Engineer: What surface does this 63-residue minibinder cover on its target, a melon protein with a ubiquitin-like protease family domain?

Analyst: A patch of helices, strands and loops, with hydrophobic side chains among acidic and basic ones. Every structure and binding outcome here comes from computation rather than experiment.

Engineer: The target sequence is MSRKGYANLAYELDELVATNKNEDILTDALGSKEHGGREHSTRKDVVYPSNYTDVNEIIKLLNRHAVNNMKDVDMICIPMNELIFGSDKFVYLASEDFLHYCGMVEIGYMCILAHITCLWDKCDFARNVFVIDQSKISSHIKDRDLRSRNLTNQLEAVNLEQKVLIPYNTGFHWMLHVIDLRENCIYVLDSLRSKVNEDIHGIINVLICIQFIYMQCPRQLDSVGCGYYVQKYIHEIVYNSSTSITSLFNTKNVYRQEDIDEIRTEWAAFVSRFL

The starting binder, our first incumbent, is MMVENLETVVASNLPSSKKIIRRLLEIYRKEYPEEVFKKGVEYVLDSIEGKEELRKIFEEFLK

Were it to carry Glu7→Asp/Leu24→Ile, how would it fare?

Analyst: Far worse, by prediction. Leu24, on the binder's second helix, lies against target Met75 and Tyr92, whereas isoleucine keeps only Tyr92 and the binder shifts. Position 7, on the first helix, is peripheral with either acid. Isoleucine's early branch may fit poorly, but the two effects cannot be separated.

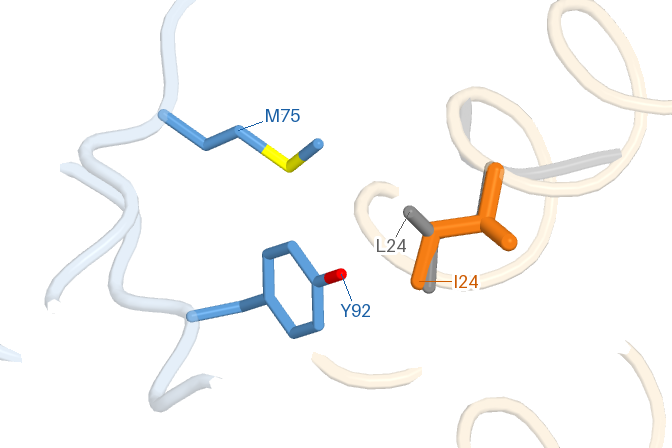
Leu24→Ile beside target Met75 and Tyr92, with the old side chain gray, the new one orange and target residues blue. Each close-up shows one of several predicted models, with close polar atoms joined by dashes; some don't hold up in repeat predictions, and the text doesn't count them.

Engineer: Does Glu4→Met/Leu14→Ile make the association less stable?

Analyst: Yes, it is predicted to be much less stable, with no reliable placement of the binder. Glu4, on the first helix, forms salt bridges with target Lys89 and Lys136, which methionine cannot do. Leu14, in the following loop, nestles against target Asp97, Gly108 and Met110. Either loss could matter.

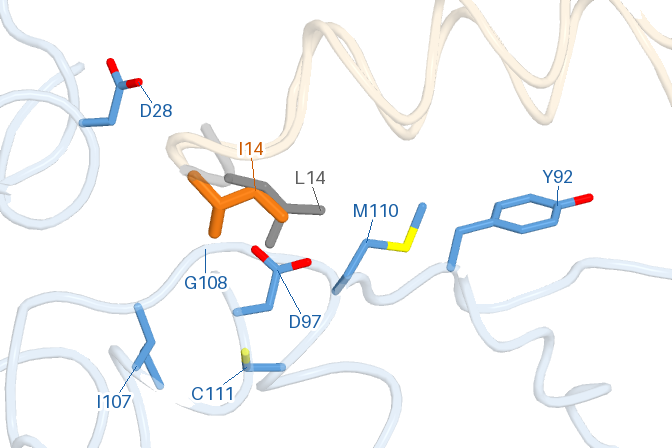
Leu14→Ile, overlaid on the earlier pose, near target Asp97, Gly108 and Met110.

Engineer: Does Arg23→Gln enhance binding?

Analyst: No, predicted binding falls sharply. Arg23, on the second helix, rests against target Met75. The mutant has no dependable pose, and that contact alone does not explain so large a drop.

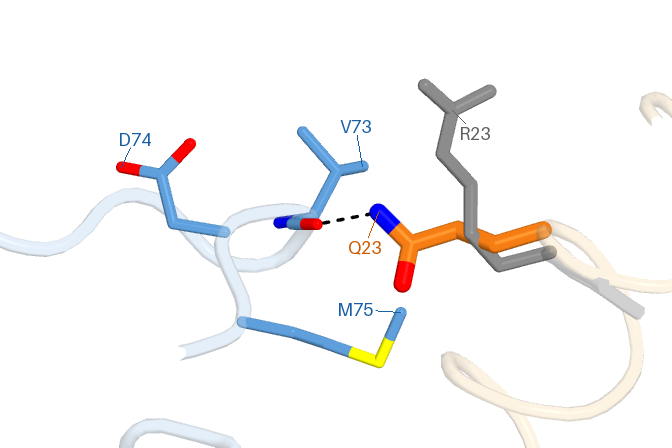
Arg23→Gln near target Val73, Asp74 and Met75.

Engineer: True or false: Leu24→Gln would favor binding.

Analyst: False; it is expected to disfavor binding strongly, and the docking becomes uncertain. Leucine covers target Met75 and Tyr92, so a polar amide probably makes a poor replacement on this hydrophobic surface.

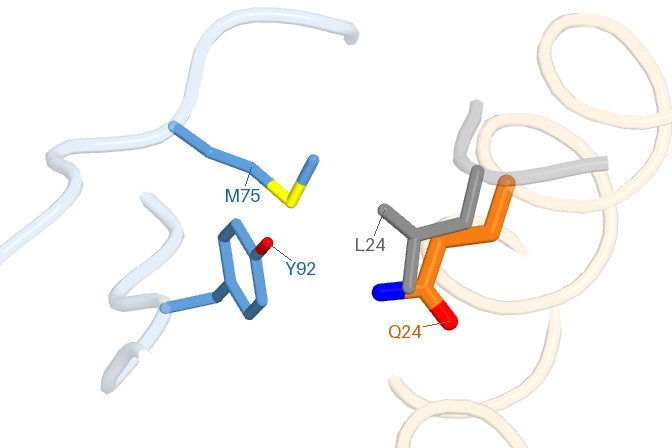
Leu24→Gln beside target Met75 and Tyr92.

Engineer: How would Ala11→Arg/Pro15→Arg fare against the incumbent?

Analyst: Likely far worse, with no settled arrangement in the prediction. Ala11, at the end of the first helix, sits against target Ser135, while the loop's Pro15 meets target Glu96, Asp97 and His100. Arginine might seem suited to those acids, but two long side chains may crowd the interface, and losing proline may loosen the loop.

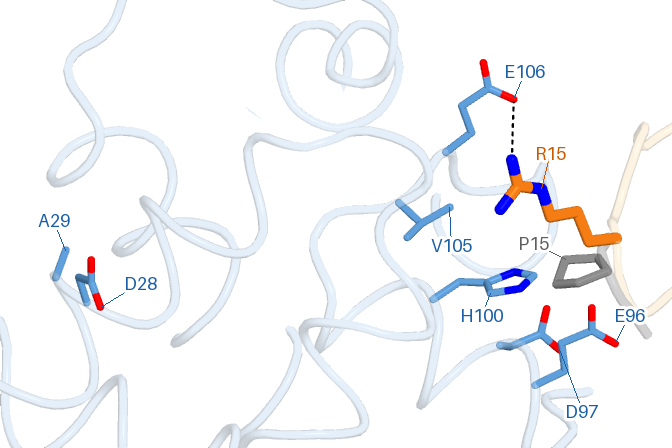
Pro15→Arg near target Glu96, Asp97 and His100.

Engineer: Does Ser47→Leu/Lys51→Glu destabilize the association?

Analyst: No, the modelled association becomes more stable, and this mutant becomes the incumbent. Leu47, on the third helix, keeps serine's backbone hydrogen bond to target Lys142 and adds hydrophobic packing against target Ile141. The loop's Lys51 leans on target His140, whereas Glu51 has no consistent partner. Elsewhere, binder Glu7 gains a salt bridge to target Lys136, binder Arg55 no longer sits near the like-charged Lys142, and binder Glu49 stops packing against His140. The new packing and eased repulsion may both help.

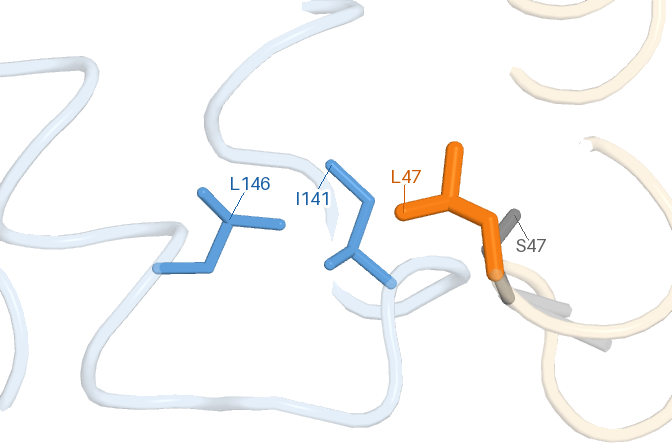
Ser47→Leu beside target Ile141 and Leu146.

Engineer: Does the Pro15→Tyr/Ile20→Tyr mutant bind more strongly?

Analyst: No, it is predicted to bind far more weakly, without a trustworthy pose. Ile20, on the second helix, fits against target Met75, Tyr92 and Leu93. Tyrosine may be too bulky there, though Pro15 is lost as well.

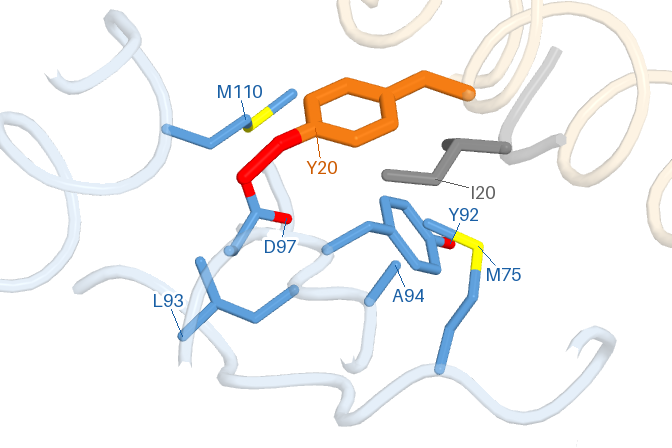
Ile20→Tyr among target Met75, Tyr92 and Leu93.

Engineer: True or false: Ala11→Gln/Ile48→Thr would favor binding.

Analyst: False; computed binding is much poorer, and the binder's position is unresolved. Ile48, in a loop, only grazes target His140 and Lys142. This is again a larger residue replacing Ala11, which hints at little room beside target Ser135, although neither replacement comes alone.

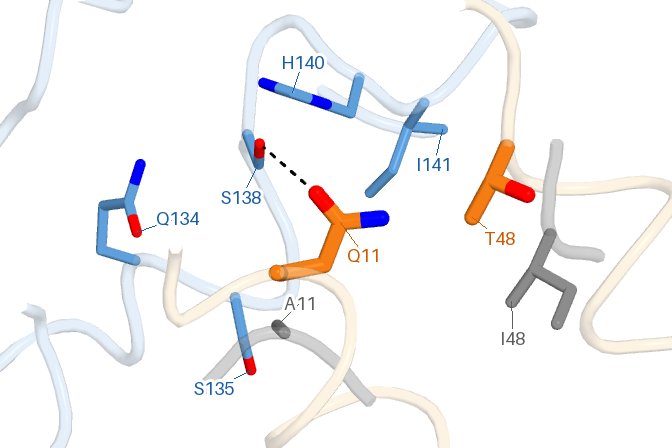
Ala11→Gln/Ile48→Thr near target Gln134, Ser135, His140 and Ile141.

Engineer: Were the binder to carry Ser12→Lys, how would it compare?

Analyst: The prediction is far worse. Ser12, in the loop after the first helix, lies against target Tyr109 and hydrogen-bonds to it backbone to backbone. Lysine rests on target Met110 instead, and binder Thr8 loses its hydrogen bonds to target Lys89 and Ser135. Binder Asn5 and Lys19 gain polar contacts with target Tyr92 and Asp72 respectively, apparently too little compensation. A small residue seems to let the backbones meet.

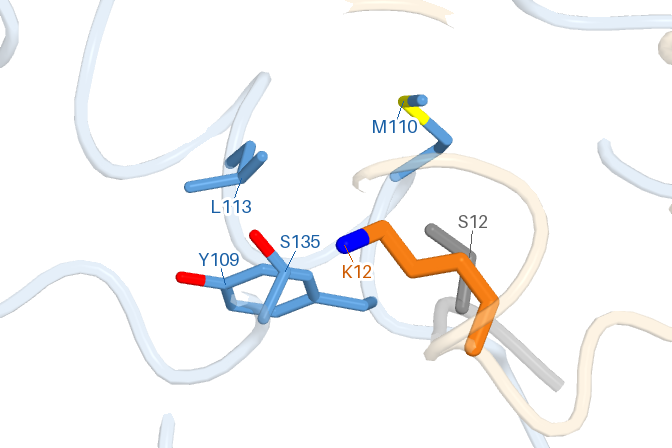
Ser12→Lys near target Tyr109, Met110 and Ser135.

Engineer: Does Glu4→Asp/Glu49→Gln make the association less stable?

Analyst: No, predicted stability rises, so both mutations join the incumbent. Glu4 by now only brushes the target, while the shorter aspartate restores salt bridges to target Lys89 and Lys136, despite nearby target Asp133. In the loop after the third helix, Gln49 retains the backbone bond to target His140, packs against that residue and adds a hydrogen bond to target Ser139's backbone. An amide can donate such a bond, unlike a carboxylate. Either mutation could supply the gain.

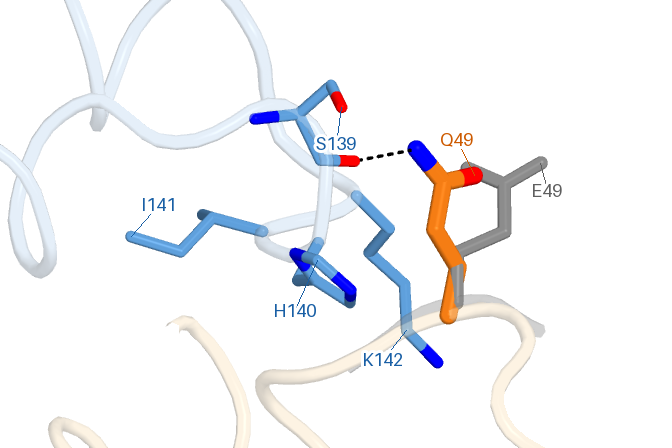
Glu49→Gln beside target Ser139, His140 and Lys142.

Engineer: Does Glu7→Tyr/Leu14→Asn enhance binding?

Analyst: No, expected binding is about the same, so the incumbent stays. Tyr7 trades the salt bridge with target Lys136 for packing on target Ser135 and Ile141 and a bond to Ser135's backbone. Asn14 keeps leucine's neighbors and hydrogen-bonds to target Asp97 and the backbones of Tyr109 and Met110. Binder Val10 loses contact with target His140, so gains and losses may cancel.

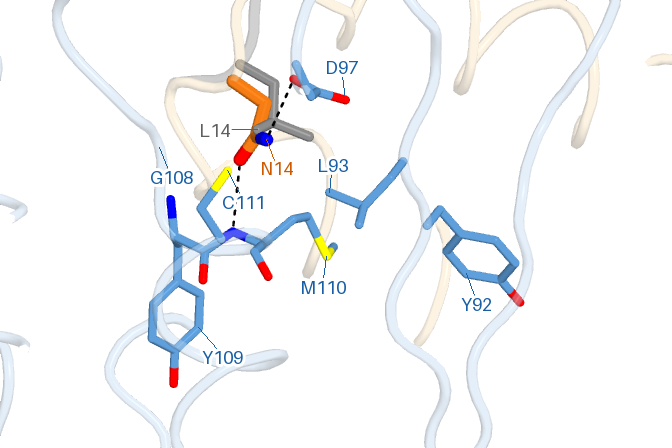
Leu14→Asn among target Asp97, Gly108, Tyr109 and Met110.

Engineer: True or false: Asp4→Gln/Thr8→Asn would favor binding.

Analyst: False; it is predicted to disfavor binding greatly. Gln4 gives up the salt bridges and hydrogen-bonds to target Asp14 and Ser87. On the same helix, Asn8 keeps threonine's hydrogen bonds but loses its packing against target Tyr109, Met110 and Ser135. The binder shifts, and its Ser12 loses the backbone bond to Tyr109. Both the negative charge and threonine's methyl group plausibly help seat this helix.

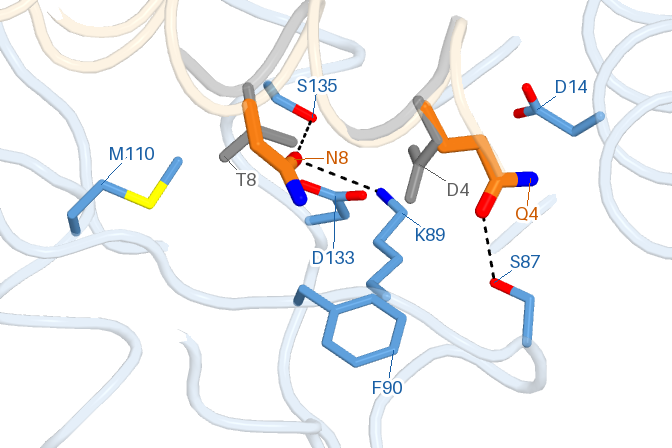
Asp4→Gln/Thr8→Asn near target Asp14, Lys89, Met110 and Ser135, with the old binder overlaid on the new pose.

Engineer: How would Asp4→Tyr/Leu24→Tyr fare?

Analyst: Far worse in the prediction, which finds no convincing pose. Tyrosine removes the charge facing target Lys89 and Lys136, and may overfill leucine's place against target Met75 and Tyr92. Either could be responsible.

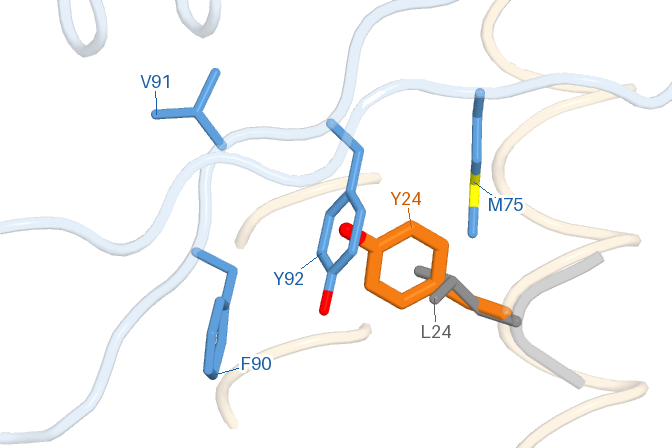
Leu24→Tyr, overlaid on the earlier pose, near target Met75 and Tyr92.

Engineer: Does Leu14→Gln destabilize the association?

Analyst: No, it is predicted to stabilize it, and this mutant becomes the incumbent. Glutamine still packs against target Asp97 and Met110, and adds hydrogen bonds to Asp97 and the backbones of target Tyr92 and Met110, although binder Ser16 loses its backbone bond to Asp97. The amide probably satisfies polar groups that leucine merely covers. Asparagine also bonds here, but its accompanying Glu7→Tyr prevents a clean comparison.

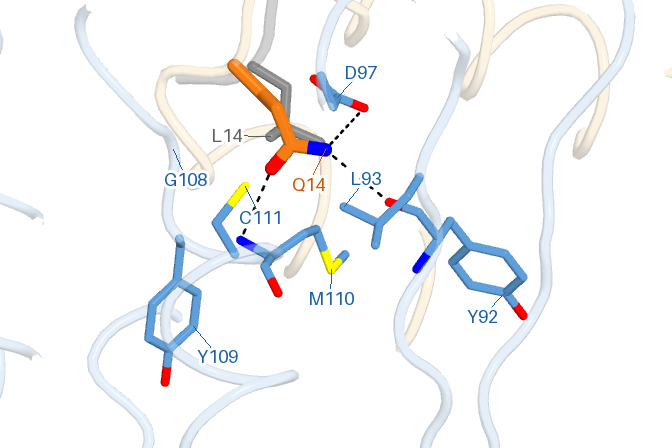
Leu14→Gln among target Tyr92, Asp97 and Met110.

Engineer: Does Arg23→Gln/Tyr28→Asp enhance binding?

Analyst: No, modelled binding drops steeply, and the pose is in doubt. Arg23 rests on target Met75, while Tyr28, on the same helix, only skims target Tyr92. Aspartate is a poor helix former and might unsettle the binder itself, but the contacts do not establish a cause.

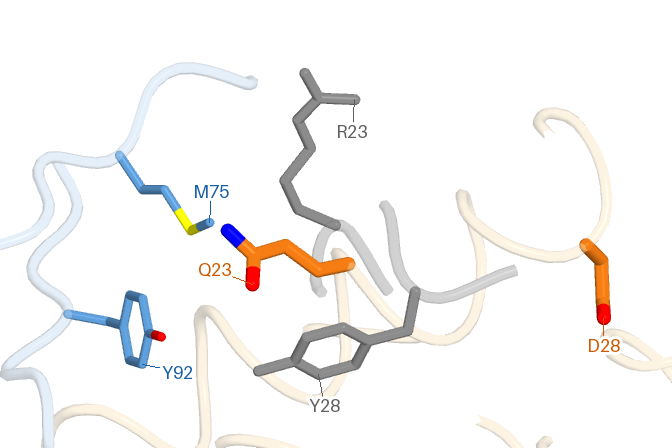
Arg23→Gln/Tyr28→Asp, overlaid on the earlier pose, near target Met75 and Tyr92.

Engineer: True or false: Arg23→Gln alone would favor binding in this incumbent.

Analyst: False; predicted binding is essentially unaffected, so Arg23 stays. Glutamine keeps the contact with target Met75, and both packs against target Val73 and bonds to its backbone, while binder Val9 loses target Met110. That points to Tyr28→Asp, alone or in combination, for the previous drop. Since Arg23→Gln is so costly in the starting binder, the improved interface may simply tolerate it better.

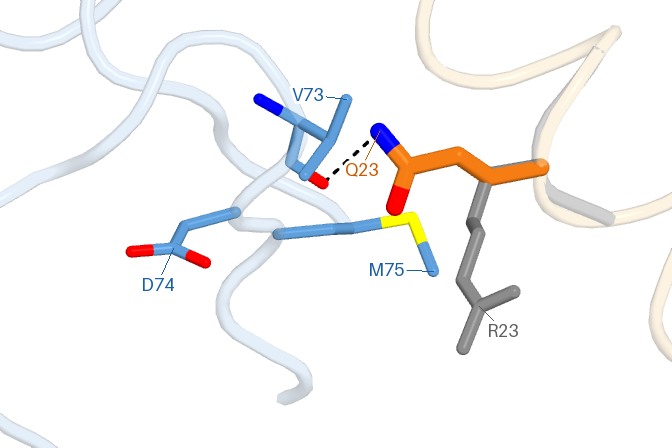
Arg23→Gln near target Val73, Asp74 and Met75, with the old binder overlaid on the new pose.

Engineer: Which design is best overall?

Analyst: The one carrying Glu4→Asp/Leu14→Gln/Ser47→Leu/Glu49→Gln/Lys51→Glu. It is predicted to bind far better than the start, with a confidently modelled interface in which its Glu51 now hydrogen-bonds to target His140.

Its sequence is MMVDNLETVVASNQPSSKKIIRRLLEIYRKEYPEEVFKKGVEYVLDLIQGEEELRKIFEEFLK

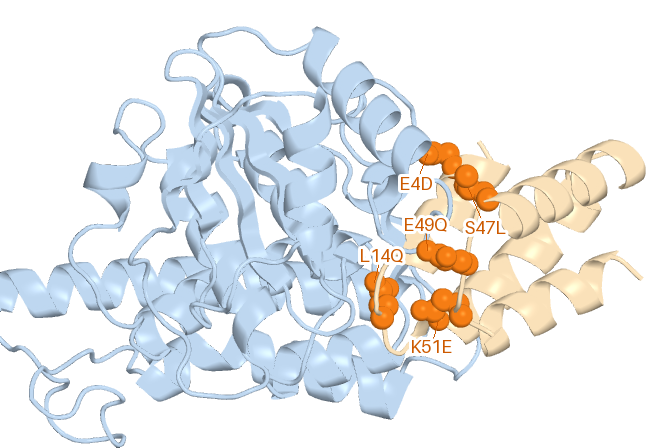
The final complex, with the target pale blue, the binder pale orange and side chains that differ from the start as orange spheres.

Engineer: What does this target want from a binder?

Analyst: The predictions favor Ile20 and Leu24 on the target's hydrophobic Met75 and Tyr92, and an acid at binder position 4 facing target Lys89 and Lys136. They favor compact Thr8, Ala11, Ser12 and Pro15, with Gln14 bonding to target Asp97 and nearby backbone. Along the target loop from Ser139 to Lys142, they favor backbone pairing, a hydrophobic Leu47 and an amide at 49, alongside Glu51.

They disfavor lysine at binder position 12 and glutamine at 24, while glutamine at 23 depends on the rest of the design. With less certainty, since these mutations come in pairs, they argue against bulk at 11, 15, 20 or 24, a neutral residue at 4, and aspartate at 28.